Student: The target is a transcription factor from Comamonas: MIQDFGLAVRQLREGRGWSQEQLAAQADLNRSYVGEVERGQVAPSLLTLHKLAQALQVSSTALLAHAEHICQQRDHQRQRLAASLVAIAG

The starting nanobody, numbered sequentially along its chain, is: QVQLVESGGGLVQAGGSLRLSCAASESLSNFYFMGWFRQAPGPEREFVATILVSIGATYYRNSVKGRFTISRDNAKNTVYLQMNNMKPEDTAVYYCAASNGGGGIKPEKYDYWGQGTQVTVSS

Folding the sequences together gives this model.
Amino acid sequence: MIQDFGLAVRQLREGRGWSQEQLAAQADLNRSYVGEVERGQVAPSLLTLHKLAQALQVSSTALLAHAEHICQQRDHQRQRLAASLVAIAG
Amino acid sequence: QVQLVESGGGLVQAGGSLRLSCAASESLSNFYFMGWFRQAPGPEREFVATILVSIGATYYRNSVKGRFTISRDNAKNTVYLQMNNMKPEDTAVYYCAASNGGGGIKPEKYDYWGQGTQVTVSS
């Protein structure tokens, strides 16, 4: 989930064409910290979530919803791989 | 395998409108970004518009904001680009693209591409 949140932040930033420096400035966050969040190296606080969502012009709910979508896509790929391995074995 | 098929290209007079469609061979929810890029003679593919499928967030190249609108129809697995008030500089081959990971404005982050459709704006 922490890594999925980081990817969600990165994708929203990339949609805007921003560098990490630009996102950090817009969110009033440290640039190194933004990098750590995007790489899934830290769990963000609720305040950080709010600041990022505000900067990226989405609700905190929408940012989390996108992170959950990424999580669901990872789970779907794992299930497809497992199903393929079972089919080969059977 | 993922297939993207563009349609709706053609010749239009300056100030006119054109609507591009991109039909995907699978559910749009399987992608992160879907969008449109264009390539005029000589220059590299440039970003036009993209949509983040999960939440519907849209992003545009500045030169097309207010003139172009990206939208989607999840039931038809189709993304659209409505192009209004078209200008000769909009002349290009337009490509539909979809990503399984990164995306946004960078074409190298997109994993699947359509064949392209020619759009020509006459003055």
């Amino acid at each position: 989930m922490i890594q999925d949140f980081g990817l969600a932040v990165r994708q929203l930033r990339e949609g805007r064409g921003w560098s990490q420096e630009q996102l950090a400035a817009q969110a009033d966050l440290n640039r190194s910290y933004v990098g750590e969040v995007e790489r899934g190296q830290v769990a963000p606080s609720l305040l950080t979530l709010h600041k990022l969502a505000q900067a990226l012009q989405v609700s905190s709910t929408a940012l989390l919803a996108h992170a959950e979508h990424i999580c669901q896509q990872r789970d779907h790929q794992r299930q497809r791989l497992a199903a393929s391995l079972v089919a080969i074995a059977g | 395998q993922v297939q993207l098929v563009e349609s709706g290209g053609g010749l239009v007079q300056a100030g006119g409108s054109l609507r591009l469609s991109c039909a995907a061979s699978e559910s749009l929810s399987n992608f992160y970004f879907m969008g449109w890029f264009r390539q005029a003679p000589g220059p590299e593919r440039e970003f036009v518009a993209t949509i983040l499928v999960s939440i519907g967030a849209t992003y545009y190249r500045n030169s097309v904001k207010g003139r172009f609108t990206i939208s989607r129809d999840n039931a038809k697995n189709t993304v659209y680009l409505q192009m209004n008030n078209m200008k000769p500089e909009d002349t290009a081959v337009y490509y539909c693209a979809a990503s399984n990971g990164g995306g946004g404005i960078k074409p190298e982050k997109y994993d699947y591409w359509g064949q392209g459709t020619q759009v020509t704006v006459s003055s």

Every structure and binding effect we discuss is computed, not measured.

Assume the binder's Tyr59→Arg is introduced. Is binding predicted to drop?

Tutor: Yes, it's predicted to drop sharply. Tyr59, in CDR2, rests against the target's Gly15 and Arg16, whereas the variant can't be placed reliably on the target. Arginine probably suits this spot poorly because it replaces a flat ring with a positive charge beside another arginine.

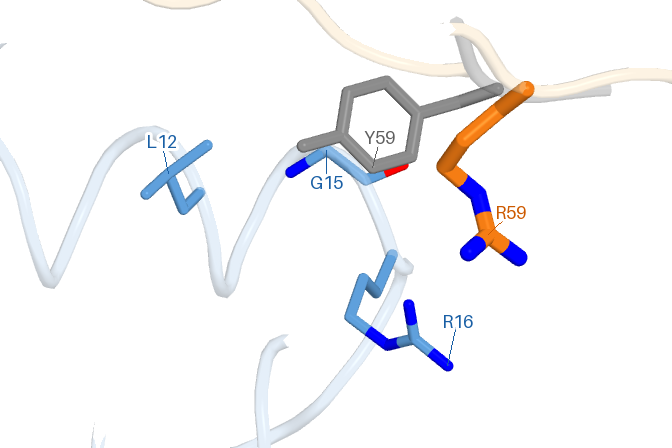
Tyr59→Arg near the target's Leu12, Gly15 and Arg16, with the old side chain gray, the new one orange and target residues blue. Each close-up shows one of several predicted models, with close polar atoms joined by dashes; the discussion ignores those that don't recur across predictions.

Student: Is binding preserved in the Leu52→Tyr + Tyr59→Phe variant?

Tutor: No, it's predicted to be greatly reduced, and the binding position becomes uncertain. Leu52, also in CDR2, normally nestles against the target's Leu12 and His66. Tyrosine might crowd that space, but this round can't separate the two mutations.

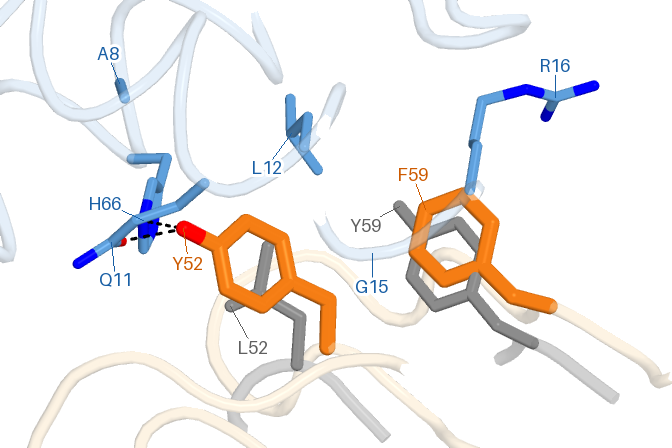
Leu52→Tyr + Tyr59→Phe with the target's Leu12, Gly15, Arg16 and His66.

Student: What's the likely effect of Phe31→Leu + Tyr59→Phe?

Tutor: Likely a gain in binding, and this becomes the parent. Phe59 keeps the contacts with the target's Gly15 and Arg16, so the hydroxyl seems dispensable. In CDR1, Phe31 grazes the target's His69 and Gln73, and Leu31 only His69. The contacts don't reveal which mutation helps, but Phe59 being tolerated here casts suspicion on Tyr52 in the previous round.

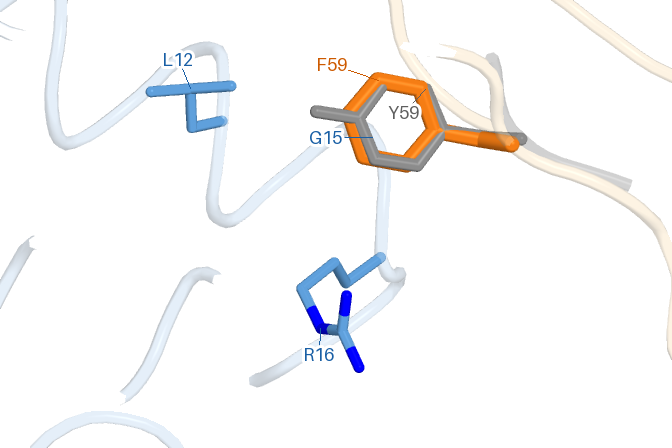
Tyr59→Phe beside the target's Leu12, Gly15 and Arg16.

Student: Suppose we add Tyr32→Ile + Ile55→Pro. Is binding predicted to fall?

Tutor: Yes, it's predicted to fall. In CDR1, Tyr32 lies across the target's His69, Ile70 and Gln73, while isoleucine meets Gln11 instead. In CDR2, Pro55 keeps the target's His66 but gives up Ala62. Although Leu52 gains contact with Gln11, the hydrogen bonds from binder Ser54 to His66 and binder Gly101 to Gln11 disappear, as does the salt bridge from binder Lys109 to Glu14. Either the lost ring or proline's backbone constraint could be responsible.

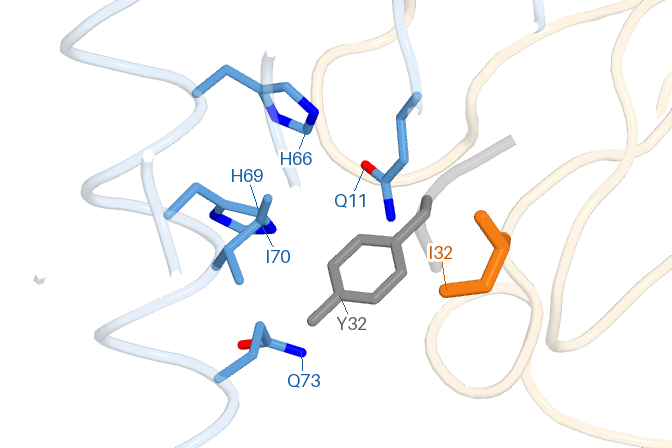
Tyr32→Ile among the target's Gln11, His69, Ile70 and Gln73.

Student: Does binding survive Leu52→Tyr + Ile105→Thr?

Tutor: No, the prediction is a large loss, with no dependable placement. In the parent, Ile105 in CDR3 touches the target's Gly17 and makes a backbone-to-backbone hydrogen bond with Glu14. Threonine may contribute, but both variants carrying Tyr52 fare badly, which suggests that its ring fits poorly against the target's Leu12 and His66.

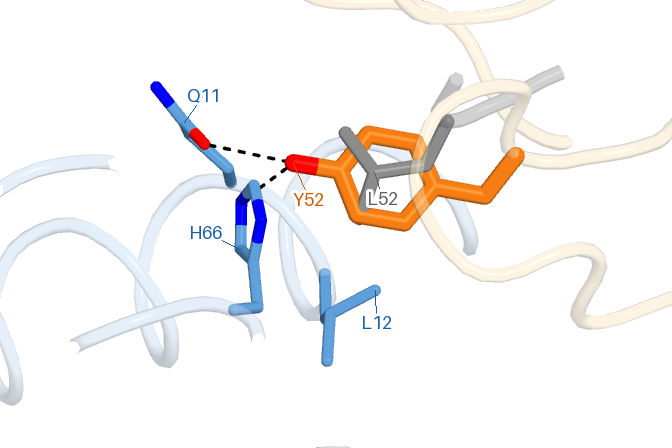
Leu52→Tyr next to the target's Gln11, Leu12 and His66.

Student: What should we expect from Asn30→His?

Tutor: Likely no real change in binding, so the parent stays. Either side chain at this CDR1 position only brushes the target's Gln73, and such a peripheral residue probably has little influence.

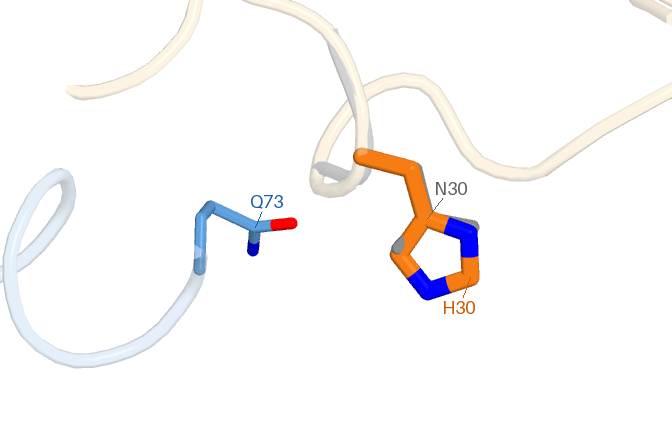
Asn30→His near the target's Gln73.

Student: Assume Phe59→His is introduced. Is binding predicted to weaken?

Tutor: Yes, it's predicted to weaken. Histidine keeps the contacts with the target's Gly15 and Arg16 and even adds a hydrogen bond to the Arg16 backbone, but the salt bridge from binder Lys109 to Glu14 goes. Taken with the arginine result, this suggests that position 59 prefers a larger, more hydrophobic ring. An added hydrogen bond need not repay the cost of taking a polar group out of water.

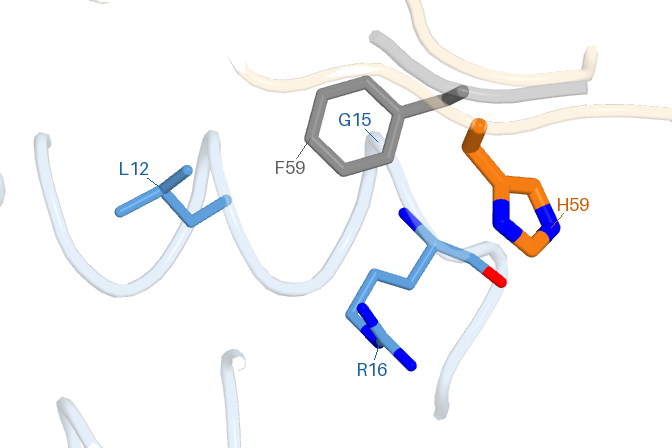
Phe59→His against the target's Leu12, Gly15 and Arg16.

Student: Is binding preserved with Ile55→Tyr + Gly101→His?

Tutor: No, it's predicted to fall steeply, and no trustworthy complex emerges. Ile55 sits against the target's Ala62 and His66, and Gly101, in CDR3, hydrogen-bonds to Gln11 through its backbone. Both replacements add bulk, so crowding at either site is plausible.

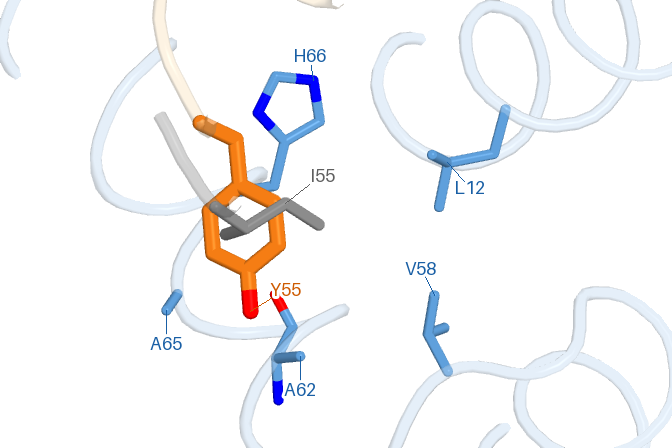
Ile55→Tyr near the target's Ala62, Ala65 and His66.

Student: What's the likely effect of Gly104→Thr?

Tutor: Likely a large loss in binding, with the binder's placement left uncertain. Gly104 only skims the target's Glu14 and Gly15, so its contacts don't explain much. Glycine may let CDR3 bend in a way that threonine resists, or there may be no room for a side chain.

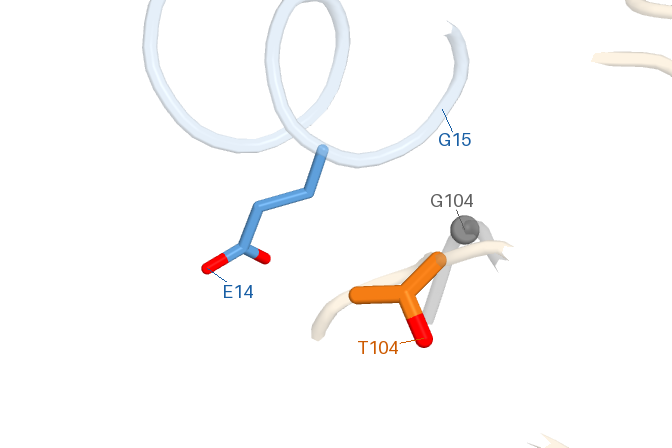
Gly104→Thr beside the target's Glu14 and Gly15.

Student: With Tyr32→Phe, is binding predicted to drop?

Tutor: No, it's predicted to stay level, and we keep the parent. Phenylalanine covers the target's His69, Ile70 and Gln73 as tyrosine does, and also reaches His66. The ring apparently does the work, with little need for the hydroxyl.

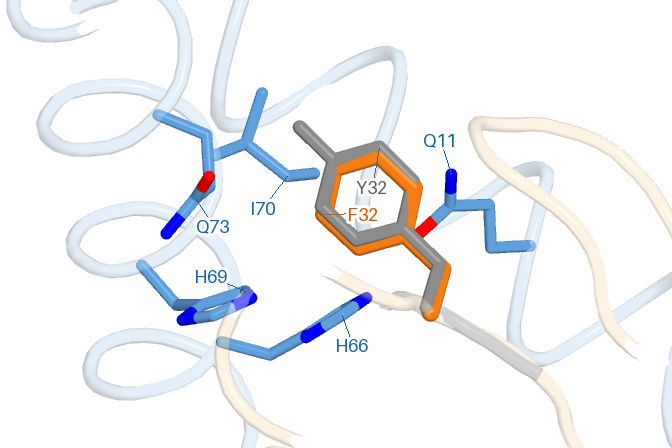
Tyr32→Phe among the target's His66, His69, Ile70 and Gln73.

Student: Does binding hold up in the Ile55→Val + Gly101→Thr variant?

Tutor: No, it's predicted to be reduced. Valine retains the contacts with the target's Ala62 and His66. Thr101, however, loses the backbone hydrogen bond to Gln11 and hardly meets that residue, and binder Lys109 loses its salt bridge to Glu14. That hints at a disturbed CDR3, though the smaller valine can't be cleared.

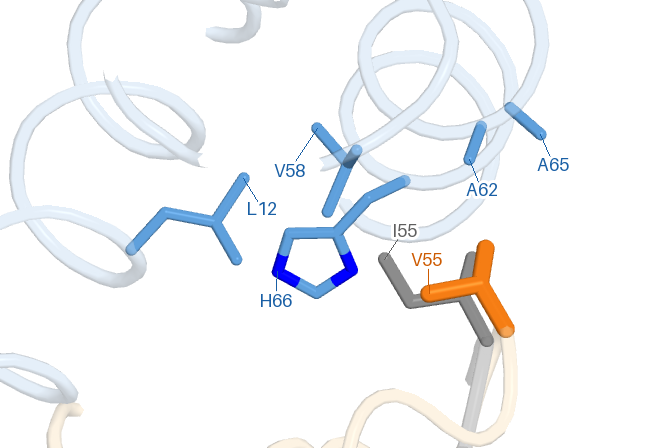
Ile55→Val near the target's Ala62 and His66.

Student: What is Ile105→Arg likely to do?

Tutor: It's likely to strengthen binding, and it becomes the new parent. Ile105's backbone bond to the target's Glu14 gives way to a hydrogen bond with the Gly15 backbone, and arginine lies along Arg16 as well as Gly17. Its long chain and polar tip seem well suited to this helix end, where backbone carbonyls tend to be exposed. Compare arginine at position 59: near the same target residues, exact placement apparently matters more than charge alone.

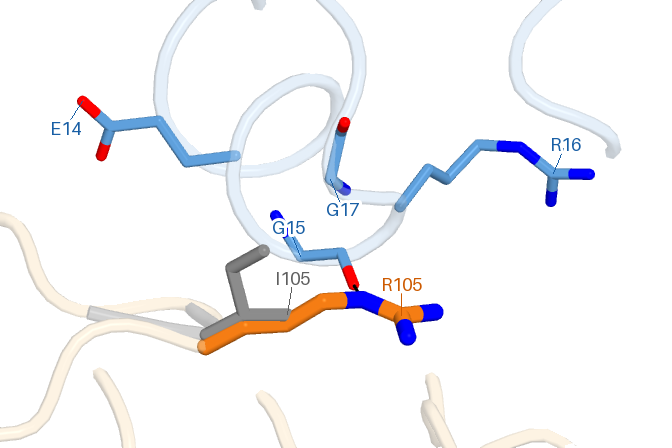
Ile105→Arg alongside the target's Glu14, Gly15, Arg16 and Gly17.

Student: Assume Leu52→Met is introduced. Is binding predicted to decline?

Tutor: Yes, a large decline is predicted. Methionine keeps the target's Leu12 and His66 and adds Gln11, while Gly15 loses contact with binder Phe33 and gains it with Arg105. Those shifts don't account for so large a loss. Given the tyrosine variants too, I infer that this site needs leucine's compact, branched shape, and that hydrophobicity isn't enough.

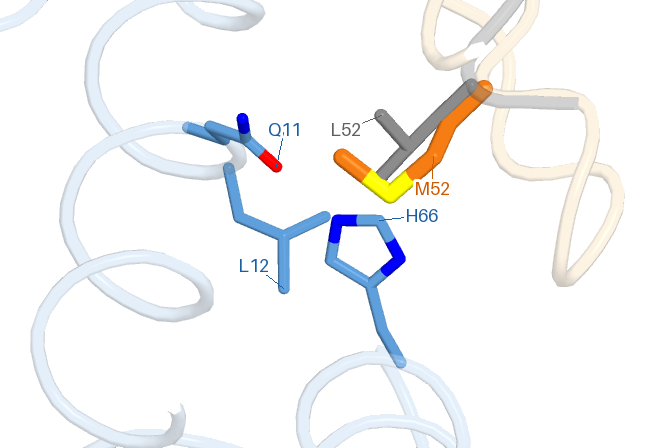
Leu52→Met next to the target's Gln11, Leu12 and His66.

Student: Is binding preserved in the Ser54→Tyr + Ala57→Val variant?

Tutor: It's predicted to be preserved and improved, so both CDR2 mutations join the parent. Tyr54 stays against the target's His69 but gives up serine's hydrogen bond to His66. Where Ala57 scarcely reaches the target's Leu12, valine presses against both Leu12 and Val58. Binder Phe59 also gains Leu12, while Ile55 lets go of Ala62. Better coverage of this hydrophobic patch may outweigh the lost bond, though neither mutation can be credited alone.

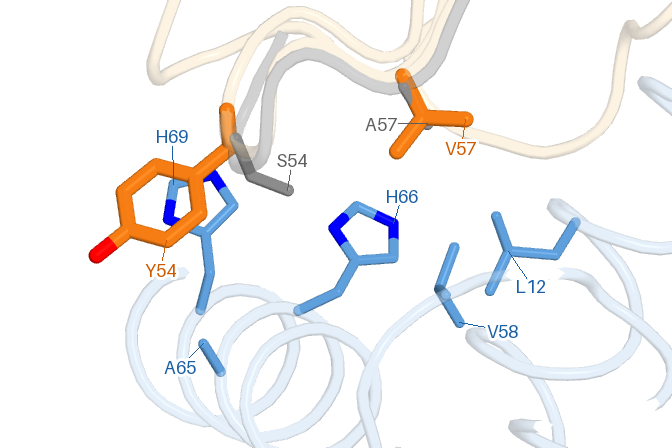
Ser54→Tyr + Ala57→Val with the target's Leu12, Val58, His66 and His69.

Student: What's the likely effect of Phe33→Ile + Ile55→Leu?

Tutor: Likely a large loss in binding. Phe33, in CDR1, spans the target's Gln11 and Gly15, and isoleucine keeps only Gln11. Leu55 adds Ala62 to its His66 contact, and binder Tyr54 gains Ala65 and His66, but Tyr32 parts from Gln11 and Val57 from Val58. A flat ring can lie close against a helix at a glycine, so losing it may be costly, although Leu55 could share the blame.

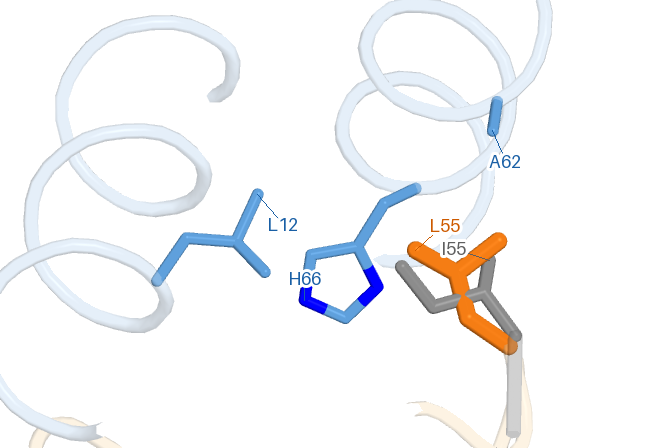
Ile55→Leu near the target's Leu12, Ala62 and His66.

Student: Suppose Gly101→Glu + Gly102→Lys goes in. Is binding predicted to drop?

Tutor: No, it's predicted to stay about level, and the parent is unchanged. Glu101 keeps the backbone hydrogen bond to the target's Gln11 and adds contact with Leu7. Lys102, like the glycine before it, only grazes Glu14, forming no salt bridge. So position 101 needn't be glycine, perhaps provided that its backbone bond survives.

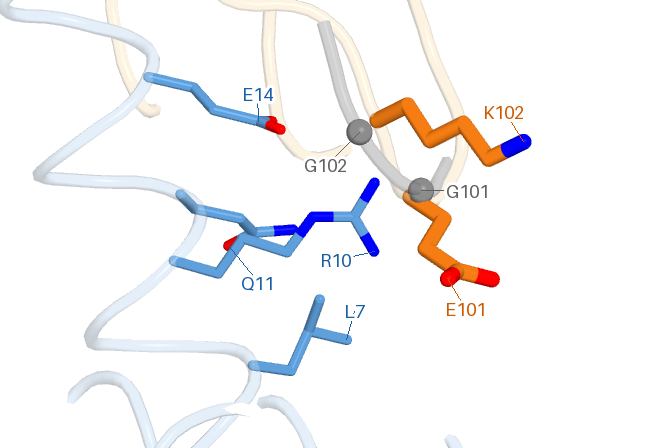
Gly101→Glu + Gly102→Lys near the target's Leu7, Arg10, Gln11 and Glu14.

Student: Is binding retained with Tyr54→Gln + Gly104→Phe?

Tutor: No, it's predicted to be much reduced, and the variant has no reliable placement. Glutamine removes the ring that lies against the target's His69, while phenylalanine adds bulk close to Glu14 and Gly15. The threonine result makes position 104 the stronger suspect, but the two effects aren't separated.

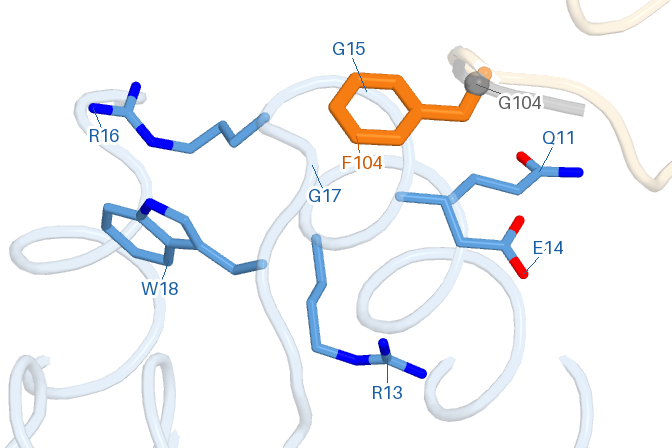
Gly104→Phe laid onto the parent's pose, near the target's Glu14, Gly15, Arg16 and Gly17.

Student: Which design comes out best overall?

Tutor: The one carrying Phe31→Leu + Ser54→Tyr + Ala57→Val + Tyr59→Phe + Ile105→Arg. It's predicted to bind far better than the starting nanobody, with a confidently modelled interface.

Its sequence is: QVQLVESGGGLVQAGGSLRLSCAASESLSNLYFMGWFRQAPGPEREFVATILVYIGVTFYRNSVKGRFTISRDNAKNTVYLQMNNMKPEDTAVYYCAASNGGGGRKPEKYDYWGQGTQVTVSS

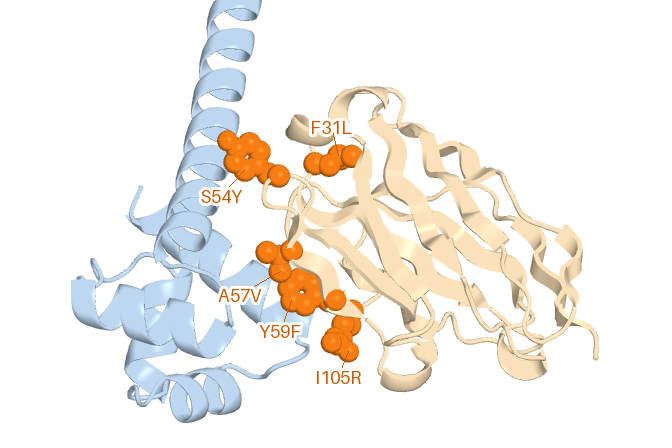
The whole final complex, with the target pale blue, the binder pale orange and the side chains that differ from the start as orange spheres.

Student: So what does this target want from a binder?

Tutor: The predictions favor hydrophobic coverage of two helical stretches, around the target's Gln11 to Arg16 and His66 to Ile70. CDR2 supplies much of it: leucine at binder position 52 against Leu12 and His66, and phenylalanine at 59 over Leu12, Gly15 and Arg16. Tyr54 against His69 and Val57 against Leu12 and Val58 are favored as a pair. Isoleucine is the safest choice at 55, though its replacements never appear alone.

In CDR1, the predictions favor an aromatic ring at 32, either tyrosine or phenylalanine, and probably the ring at 33, while position 30 seems more forgiving. In CDR3, they favor a backbone hydrogen bond from 101 to the target's Gln11, glycine at 104, and arginine at 105 reaching the backbone of Gly15. The salt bridge from binder Lys109 vanishes in several weaker variants, but the best design doesn't feature it either, so it seems optional.

They argue against methionine or tyrosine at 52, arginine or histidine at 59, and added bulk at 104. Extra contacts alone don't ensure better predicted binding, as Met52 and His59 show; the side chain's shape and polarity have to suit the spot.